Side-chain changes in a minibinder against a DUF4287 domain-containing protein

The target was a bacterial DUF4287 domain-containing protein.

Target sequence: MADEINGTEPIKGPASYFPVIEKTYGKPMNHWFTLVAARKGAKHADIVNWLKKDHGLAHGHANAIAAHTRANAQG

Starting binder sequence: SVAAQERREEAALEAVAEAATDLGANIDDPKIAKKYAKKLEKALETVKNMPFINKKLKELAIEVAEEAFNYYFEKYPGEKAKFGKFAKLLQ

Structure prediction before any mutation:
């Protein structure tokens, strides 16, 4: 029932994974967004691979974080 | 209007990102992964066919889709033939 909002339904891309990401790695999402934001100029694939290799994230979780952060930075 | 165009562009990018994320999260189940790979192909096609889309947003959508397809085809090389449009969509 908490889904009811003003008749406008926001598009929720990768954000649907954020609760499970926080639980899985024990860090708030802002931790991951800050890490990715510091990687200015990196391509999406490089960020995904870096999160997997250096921070141990599952591929889908790394993708969600990288895509969300890159999308918000395009403004 | 400018706001309506921006919403369509954002929705198109999010559809690509969502399909790519779902594909990666379900990579180990070949039936579910294929479902999301097909959804990703369709979402990327929508971006590629969108007139007046912001160039940086389009490039990001292509980057996201390219990474996800490469991950999928690395896991399931035999599936590449079933996605005949994907190479054109990444141009």
């Amino acid at each position: 029932m908490a889904d009811e909002i003003n008749g406008t339904e926001p598009i929720k891309g990768p954000a649907s994974y954020f609760p499970v990401i926080e639980k899985t790695y024990g860090k708030p999402m802002n931790h991951w967004f800050t890490l990715v934001a510091a990687r200015k100029g990196a391509k999406h694939a490089d960020i995904v691979n870096w999160l997997k290799k250096d921070h141990g994230l599952a591929h889908g979780h790394a993708n969600a974080i990288a895509a969300h952060t890159r999308a918000n930075a395009q403004g | 209007s400018v706001a309506a165009q921006e919403r369509r562009e954002e929705a198109a990018l999010e559809a690509v990102a969502e399909a790519a994320t779902d594909l990666g999260a379900n990579i180990d189940d070949p039936k579910i992964a294929k479902k999301y790979a097909k959804k990703l192909e369709k979402a990327l096609e929508t971006v590629k066919n969108m007139p007046f889309i912001n160039k940086k947003l389009k490039e990001l959508a292509i980057e996201v889709a390219e990474e996800a397809f490469n991950y999928y085809f690395e896991k399931y090389p035999g599936e590449k033939a079933k996605f005949g449009k994907f190479a054109k969509l990444l141009q």

All structures and outcomes below were computed, so they express predicted interface quality without experimental support.

(1) The first round changed E to W at position 63, in the binder's third helix, and the variant scored below the starting design. E63 had formed a salt bridge with target R70 and a hydrogen bond to the backbone of target H44. With tryptophan, the binder could not be placed reliably, perhaps because a bulky, uncharged ring could not replace the carboxylate.

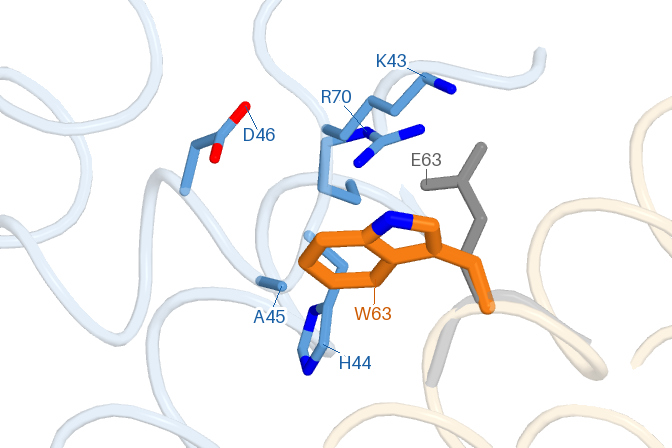
E to W at position 63, laid onto the earlier pose, with the old side chain gray, the new one orange and target residues, including H44 and R70, blue. Here and below, any dashes link polar atoms that lie close in one sampled model; some don't hold up in repeat predictions, and the text doesn't count them.

(2) Changing E to Q at position 67, one turn along the same helix, was predicted to diminish binding. The glutamate had rested against target H44, A45 and V48 and hydrogen-bonded to H59, whereas the variant had no dependable pose. Glutamine is nearly the same size, which suggests that the charge or its hydrogen bonding mattered.

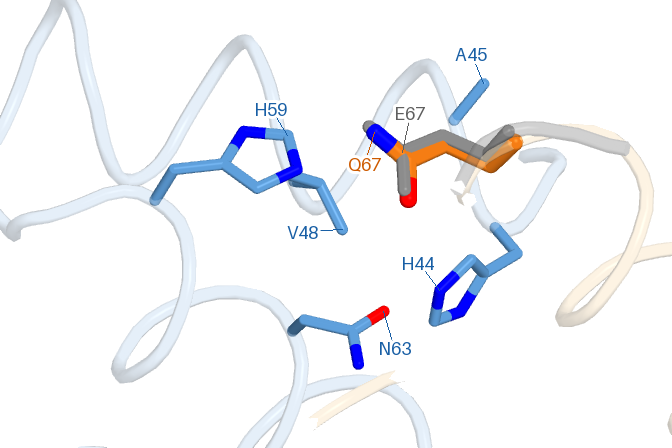
E to Q at position 67, with target H44, A45, V48 and H59.

(3) A change of A to G at position 11, in the first helix, left predicted binding about the same. Neither residue kept a consistent contact with the target, and the starting design remained the running best.

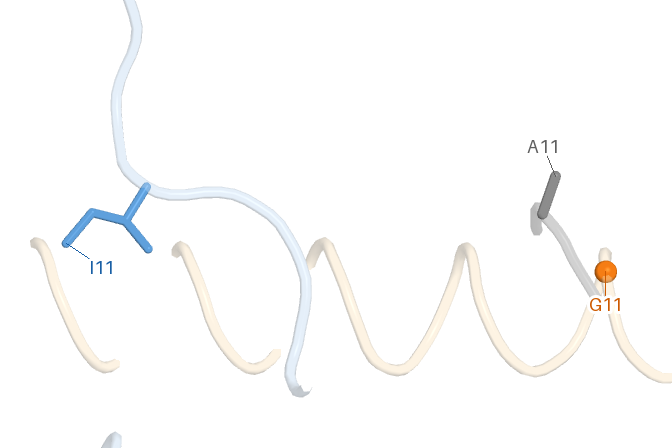
A to G at position 11, with target I11.

(4) The change of E to Y at position 63 brought a predicted loss. No trustworthy pose emerged, as with tryptophan. Both aromatic residues removed the charge that had paired with target R70, although lost charge and added bulk could not be separated as causes.

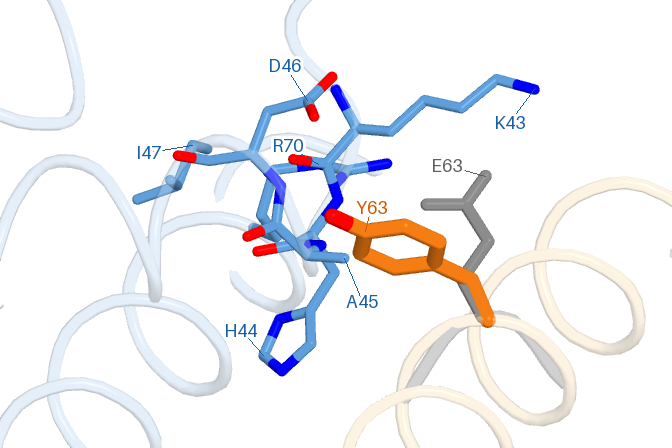
E to Y at position 63, laid onto the earlier pose, with target H44, A45 and R70.

(5) With F to Y at position 86, in the fifth helix, the design scored roughly level with the running best. Neither ring engaged the target steadily, so the added hydroxyl apparently had no partner there. The change was not kept.

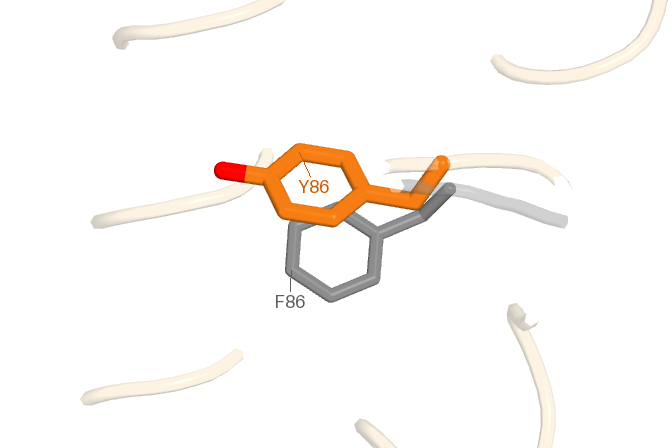
F to Y at position 86, with no target residue near enough to draw.

(6) This round combined A to I at position 17, G to P at position 24 and Y to R at position 71, and was inferior by the score. Binder A17 had contacted target P14, binder G24 had grazed H59 and G60, and binder Y71 had leaned on H59. The variant's placement was uncertain. Crowding by isoleucine, distortion of the first helix by proline and loss of the aromatic ring were all plausible causes, but none was isolated.

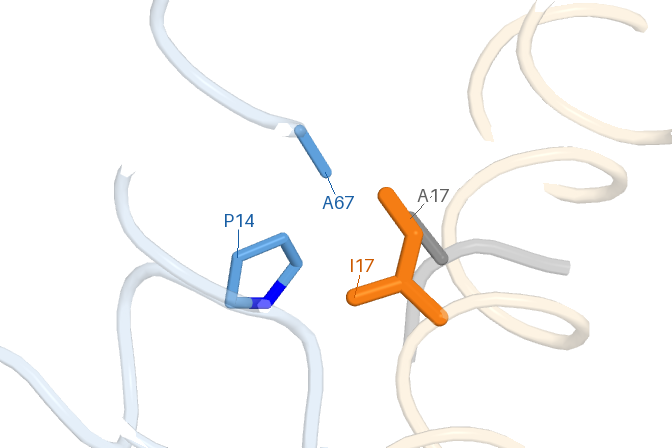
A to I at position 17, with target P14 and A67.

(7) Changing A to G at position 20 made no appreciable difference to the score. Both residues only brushed target N63 from the first helix, so the methyl group seemed to contribute little. Alanine stayed in place.

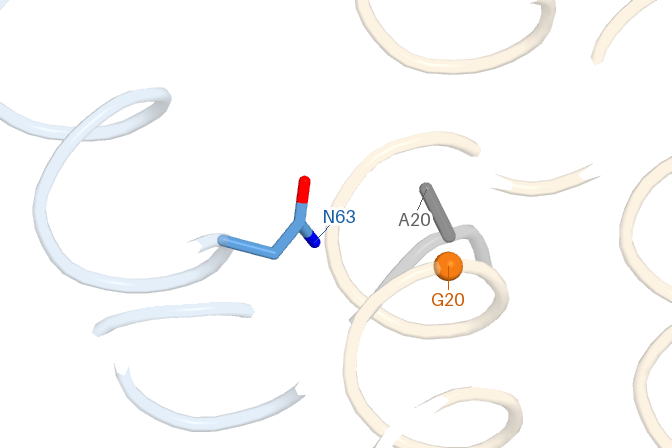
A to G at position 20, with target N63.

(8) Together, E to K at position 10, D to I at position 22 and E to Y at position 67 were predicted to diminish binding. Binder E10 had lacked a steady partner, but D22 had hydrogen-bonded to target Y17, and E67 to target H59. No reliable complex was obtained. Losing either bonded carboxylate could have been responsible, and the starting design was again retained.

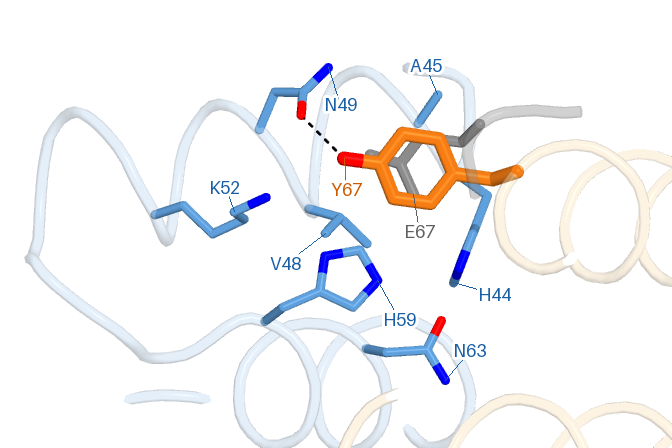
E to Y at position 67, with target H44, A45, V48 and H59.

(9) The change of A to Q at position 25, in the first helix, produced a large predicted gain. Alanine had reached only target Y17. Glutamine kept that contact, extended to target G60 and H61, and hydrogen-bonded to both backbones and to the H61 side chain. Elsewhere, binder A17 gained a backbone hydrogen bond to target N63 and binder T21 met G60, while binder E67 lost contact with V48. A larger, polar residue appeared to suit this site better than alanine, and the variant became the running best.

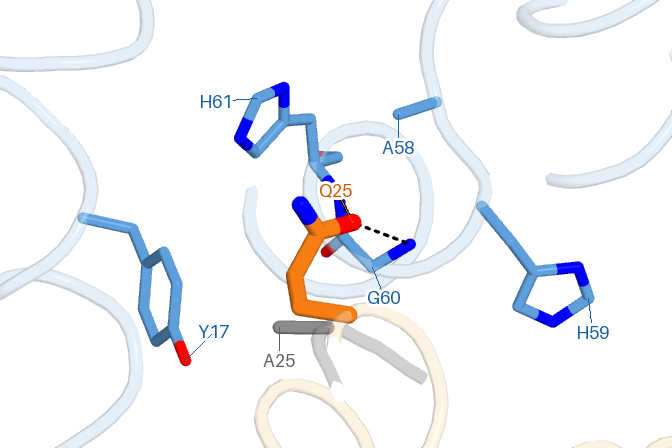
A to Q at position 25, with target Y17, G60 and H61.

(10) On that background, L to F at position 13 scored above the running best. Leucine had touched target A71, whereas phenylalanine covered both A67 and A71. These small residues lie one helical turn apart and probably offered a shallow nonpolar surface for the ring. Binder T21 lost contact with target A64, and binder L57 with Q74, but F13 was carried forward.

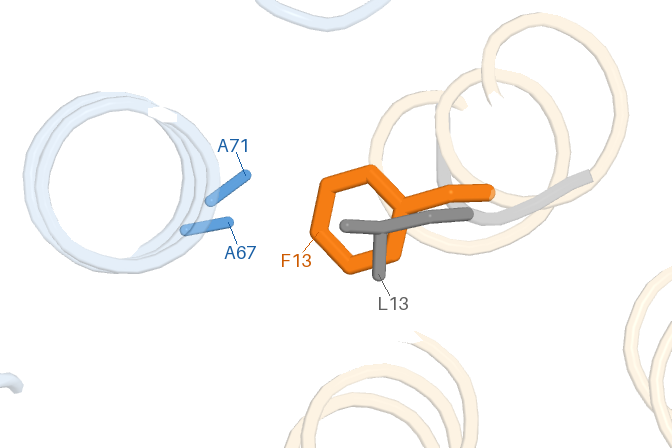
L to F at position 13, with target A67 and A71.

(11) Changing E to D at position 14, in the first helix, was neutral by the score. In the running best, glutamate only skimmed target K12, G13 and P14, while the shorter aspartate settled against G13 and P14. The closer contact brought no evident benefit, and the change was set aside.

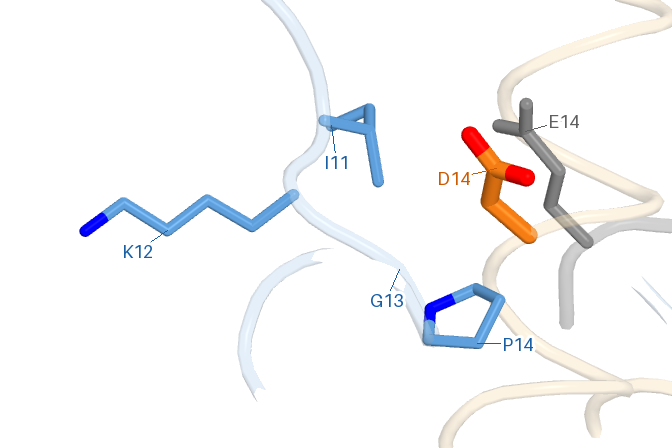
E to D at position 14, with target K12, G13 and P14.

(12) The combination of E to R at position 10, E to D at position 14 and E to H at position 18 was predicted to boost binding. Binder R10 hydrogen-bonded to target N72, where glutamate had made no lasting contact, and D14 again met target G13 and P14. Binder E18 had touched target G13 and bonded to its backbone; H18 instead lay against K12, G13 and Y17 and bonded to S16. Binder T21 also regained target A64. Since D14 alone had been neutral, the gain probably involved the reach of arginine, the polar ring of histidine or their combination with D14. All three changes entered the running best.

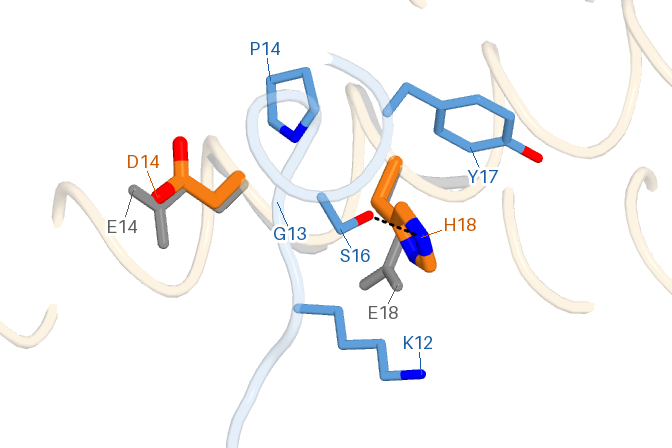
E to H at position 18 and E to D at position 14, with target K12, G13, P14, S16 and Y17.

(13) A change of K to R at position 42, in the second helix, left the score essentially unmoved. The positive charge was preserved and neither side chain had a regular partner on the target. Lysine was retained.

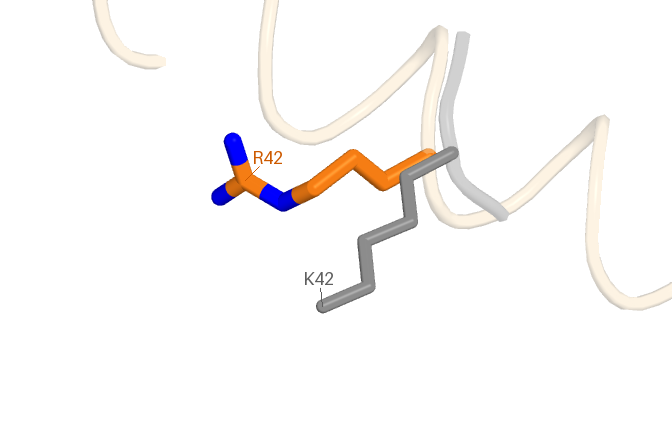
K to R at position 42, with no target residue near enough to draw.

(14) A variant with D to N at position 14, H to N at position 18 and Y to F at position 71 scored below the running best. Binder N14 kept target G13 but traded P14 for I11, bonding to its backbone. Binder N18 retained only target G13, losing K12, Y17 and the bond to S16, while F71 still rested on target H59. The bond from binder R10 to target N72 and the contact of binder T21 with A64 also disappeared. Reduced coverage at position 18 was a plausible cause, though it was not tested alone.

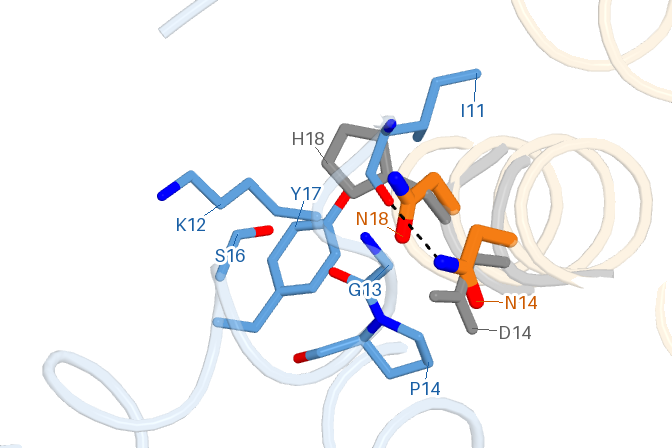
H to N at position 18 and D to N at position 14, with target I11, G13, S16 and Y17.

(15) Changing A to P at position 15, Q to L at position 25 and E to T at position 63 gave a large predicted loss. Binder A15 had grazed target I11 and K12; proline contacted I11 but may have strained the first helix. Leucine still met target Y17, G60 and H61, without glutamine's hydrogen bonds. Threonine stayed against target H44 but lost both the backbone bond and the salt bridge to R70. The loss could not be apportioned among the three, although replacing E63 had already been unfavorable twice.

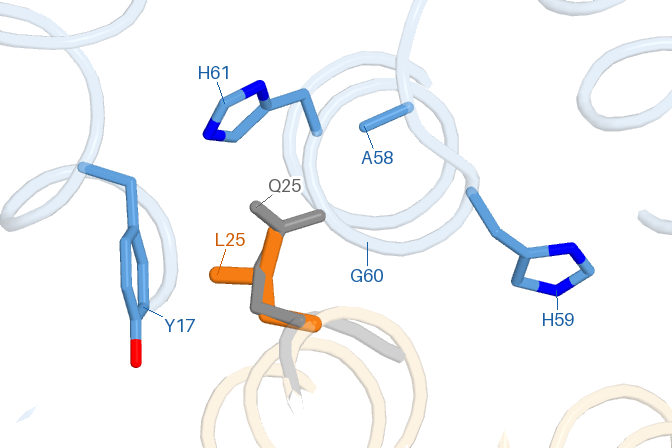
Q to L at position 25, with target Y17, G60 and H61.

(16) With A to M at position 15, Q to T at position 25 and K to S at position 56, the design scored on a par with the running best. Methionine made no steady contact where alanine had made faint ones, and serine, like lysine, only brushed target Q74 from the third helix. Threonine kept target Y17 but lost every interaction with G60 and H61. The contacts did not explain the unchanged score, which suggested that glutamine's hydrogen bonds were dispensable in this combination. None of these changes was adopted.

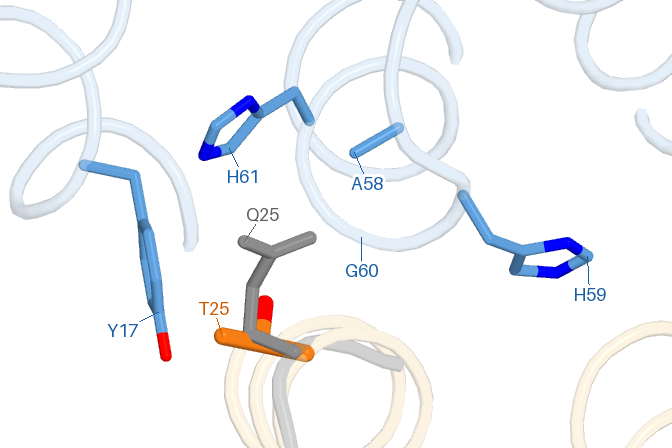
Q to T at position 25, with target Y17, G60 and H61.

The best design overall was that of round 12, which differed from the start by R10, F13, D14, H18 and Q25. It scored far above the starting design, and its interface was predicted with confidence.

Final binder sequence: SVAAQERRERAAFDAVAHAATDLGQNIDDPKIAKKYAKKLEKALETVKNMPFINKKLKELAIEVAEEAFNYYFEKYPGEKAKFGKFAKLLQ

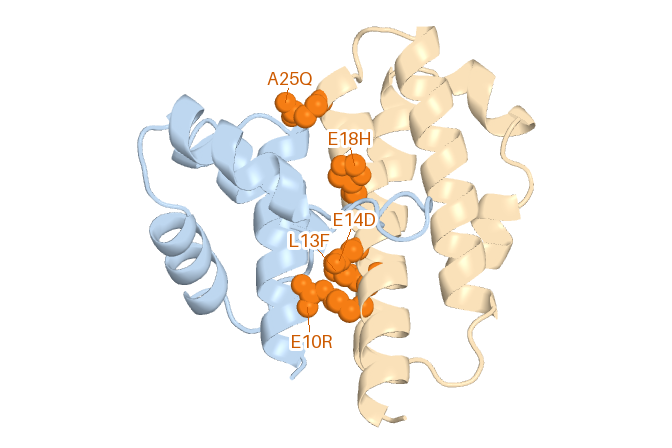
The whole final complex, with the target pale blue, the binder pale orange and the side chains that differ from the start as orange spheres.

The predictions favored an interface carried by the binder's first and third helices. On the first, the clearest preferences were for an aromatic ring at position 13, over target A67 and A71, and for glutamine at position 25, beside target Y17, G60 and H61, although polar threonine was tolerated in one combination. R10, D14 and H18 were favored as a group, reaching target N72 and the stretch from K12 to Y17. Small A17 and polar T21 bonded to target N63, and acidic D22 to Y17, though none was varied alone.

On the third helix, the predictions favored glutamate at position 63, facing target H44 and R70, and at position 67, facing H59, with L60, V64 and Y71 supplying the surrounding packing. They argued against aromatic residues at position 63 and against even a neutral amide at position 67. Prolines in the first helix and asparagines at positions 14 and 18 were disfavored less certainly, having appeared only alongside other changes. Conservative changes at positions with little or no target contact offered no predicted gain.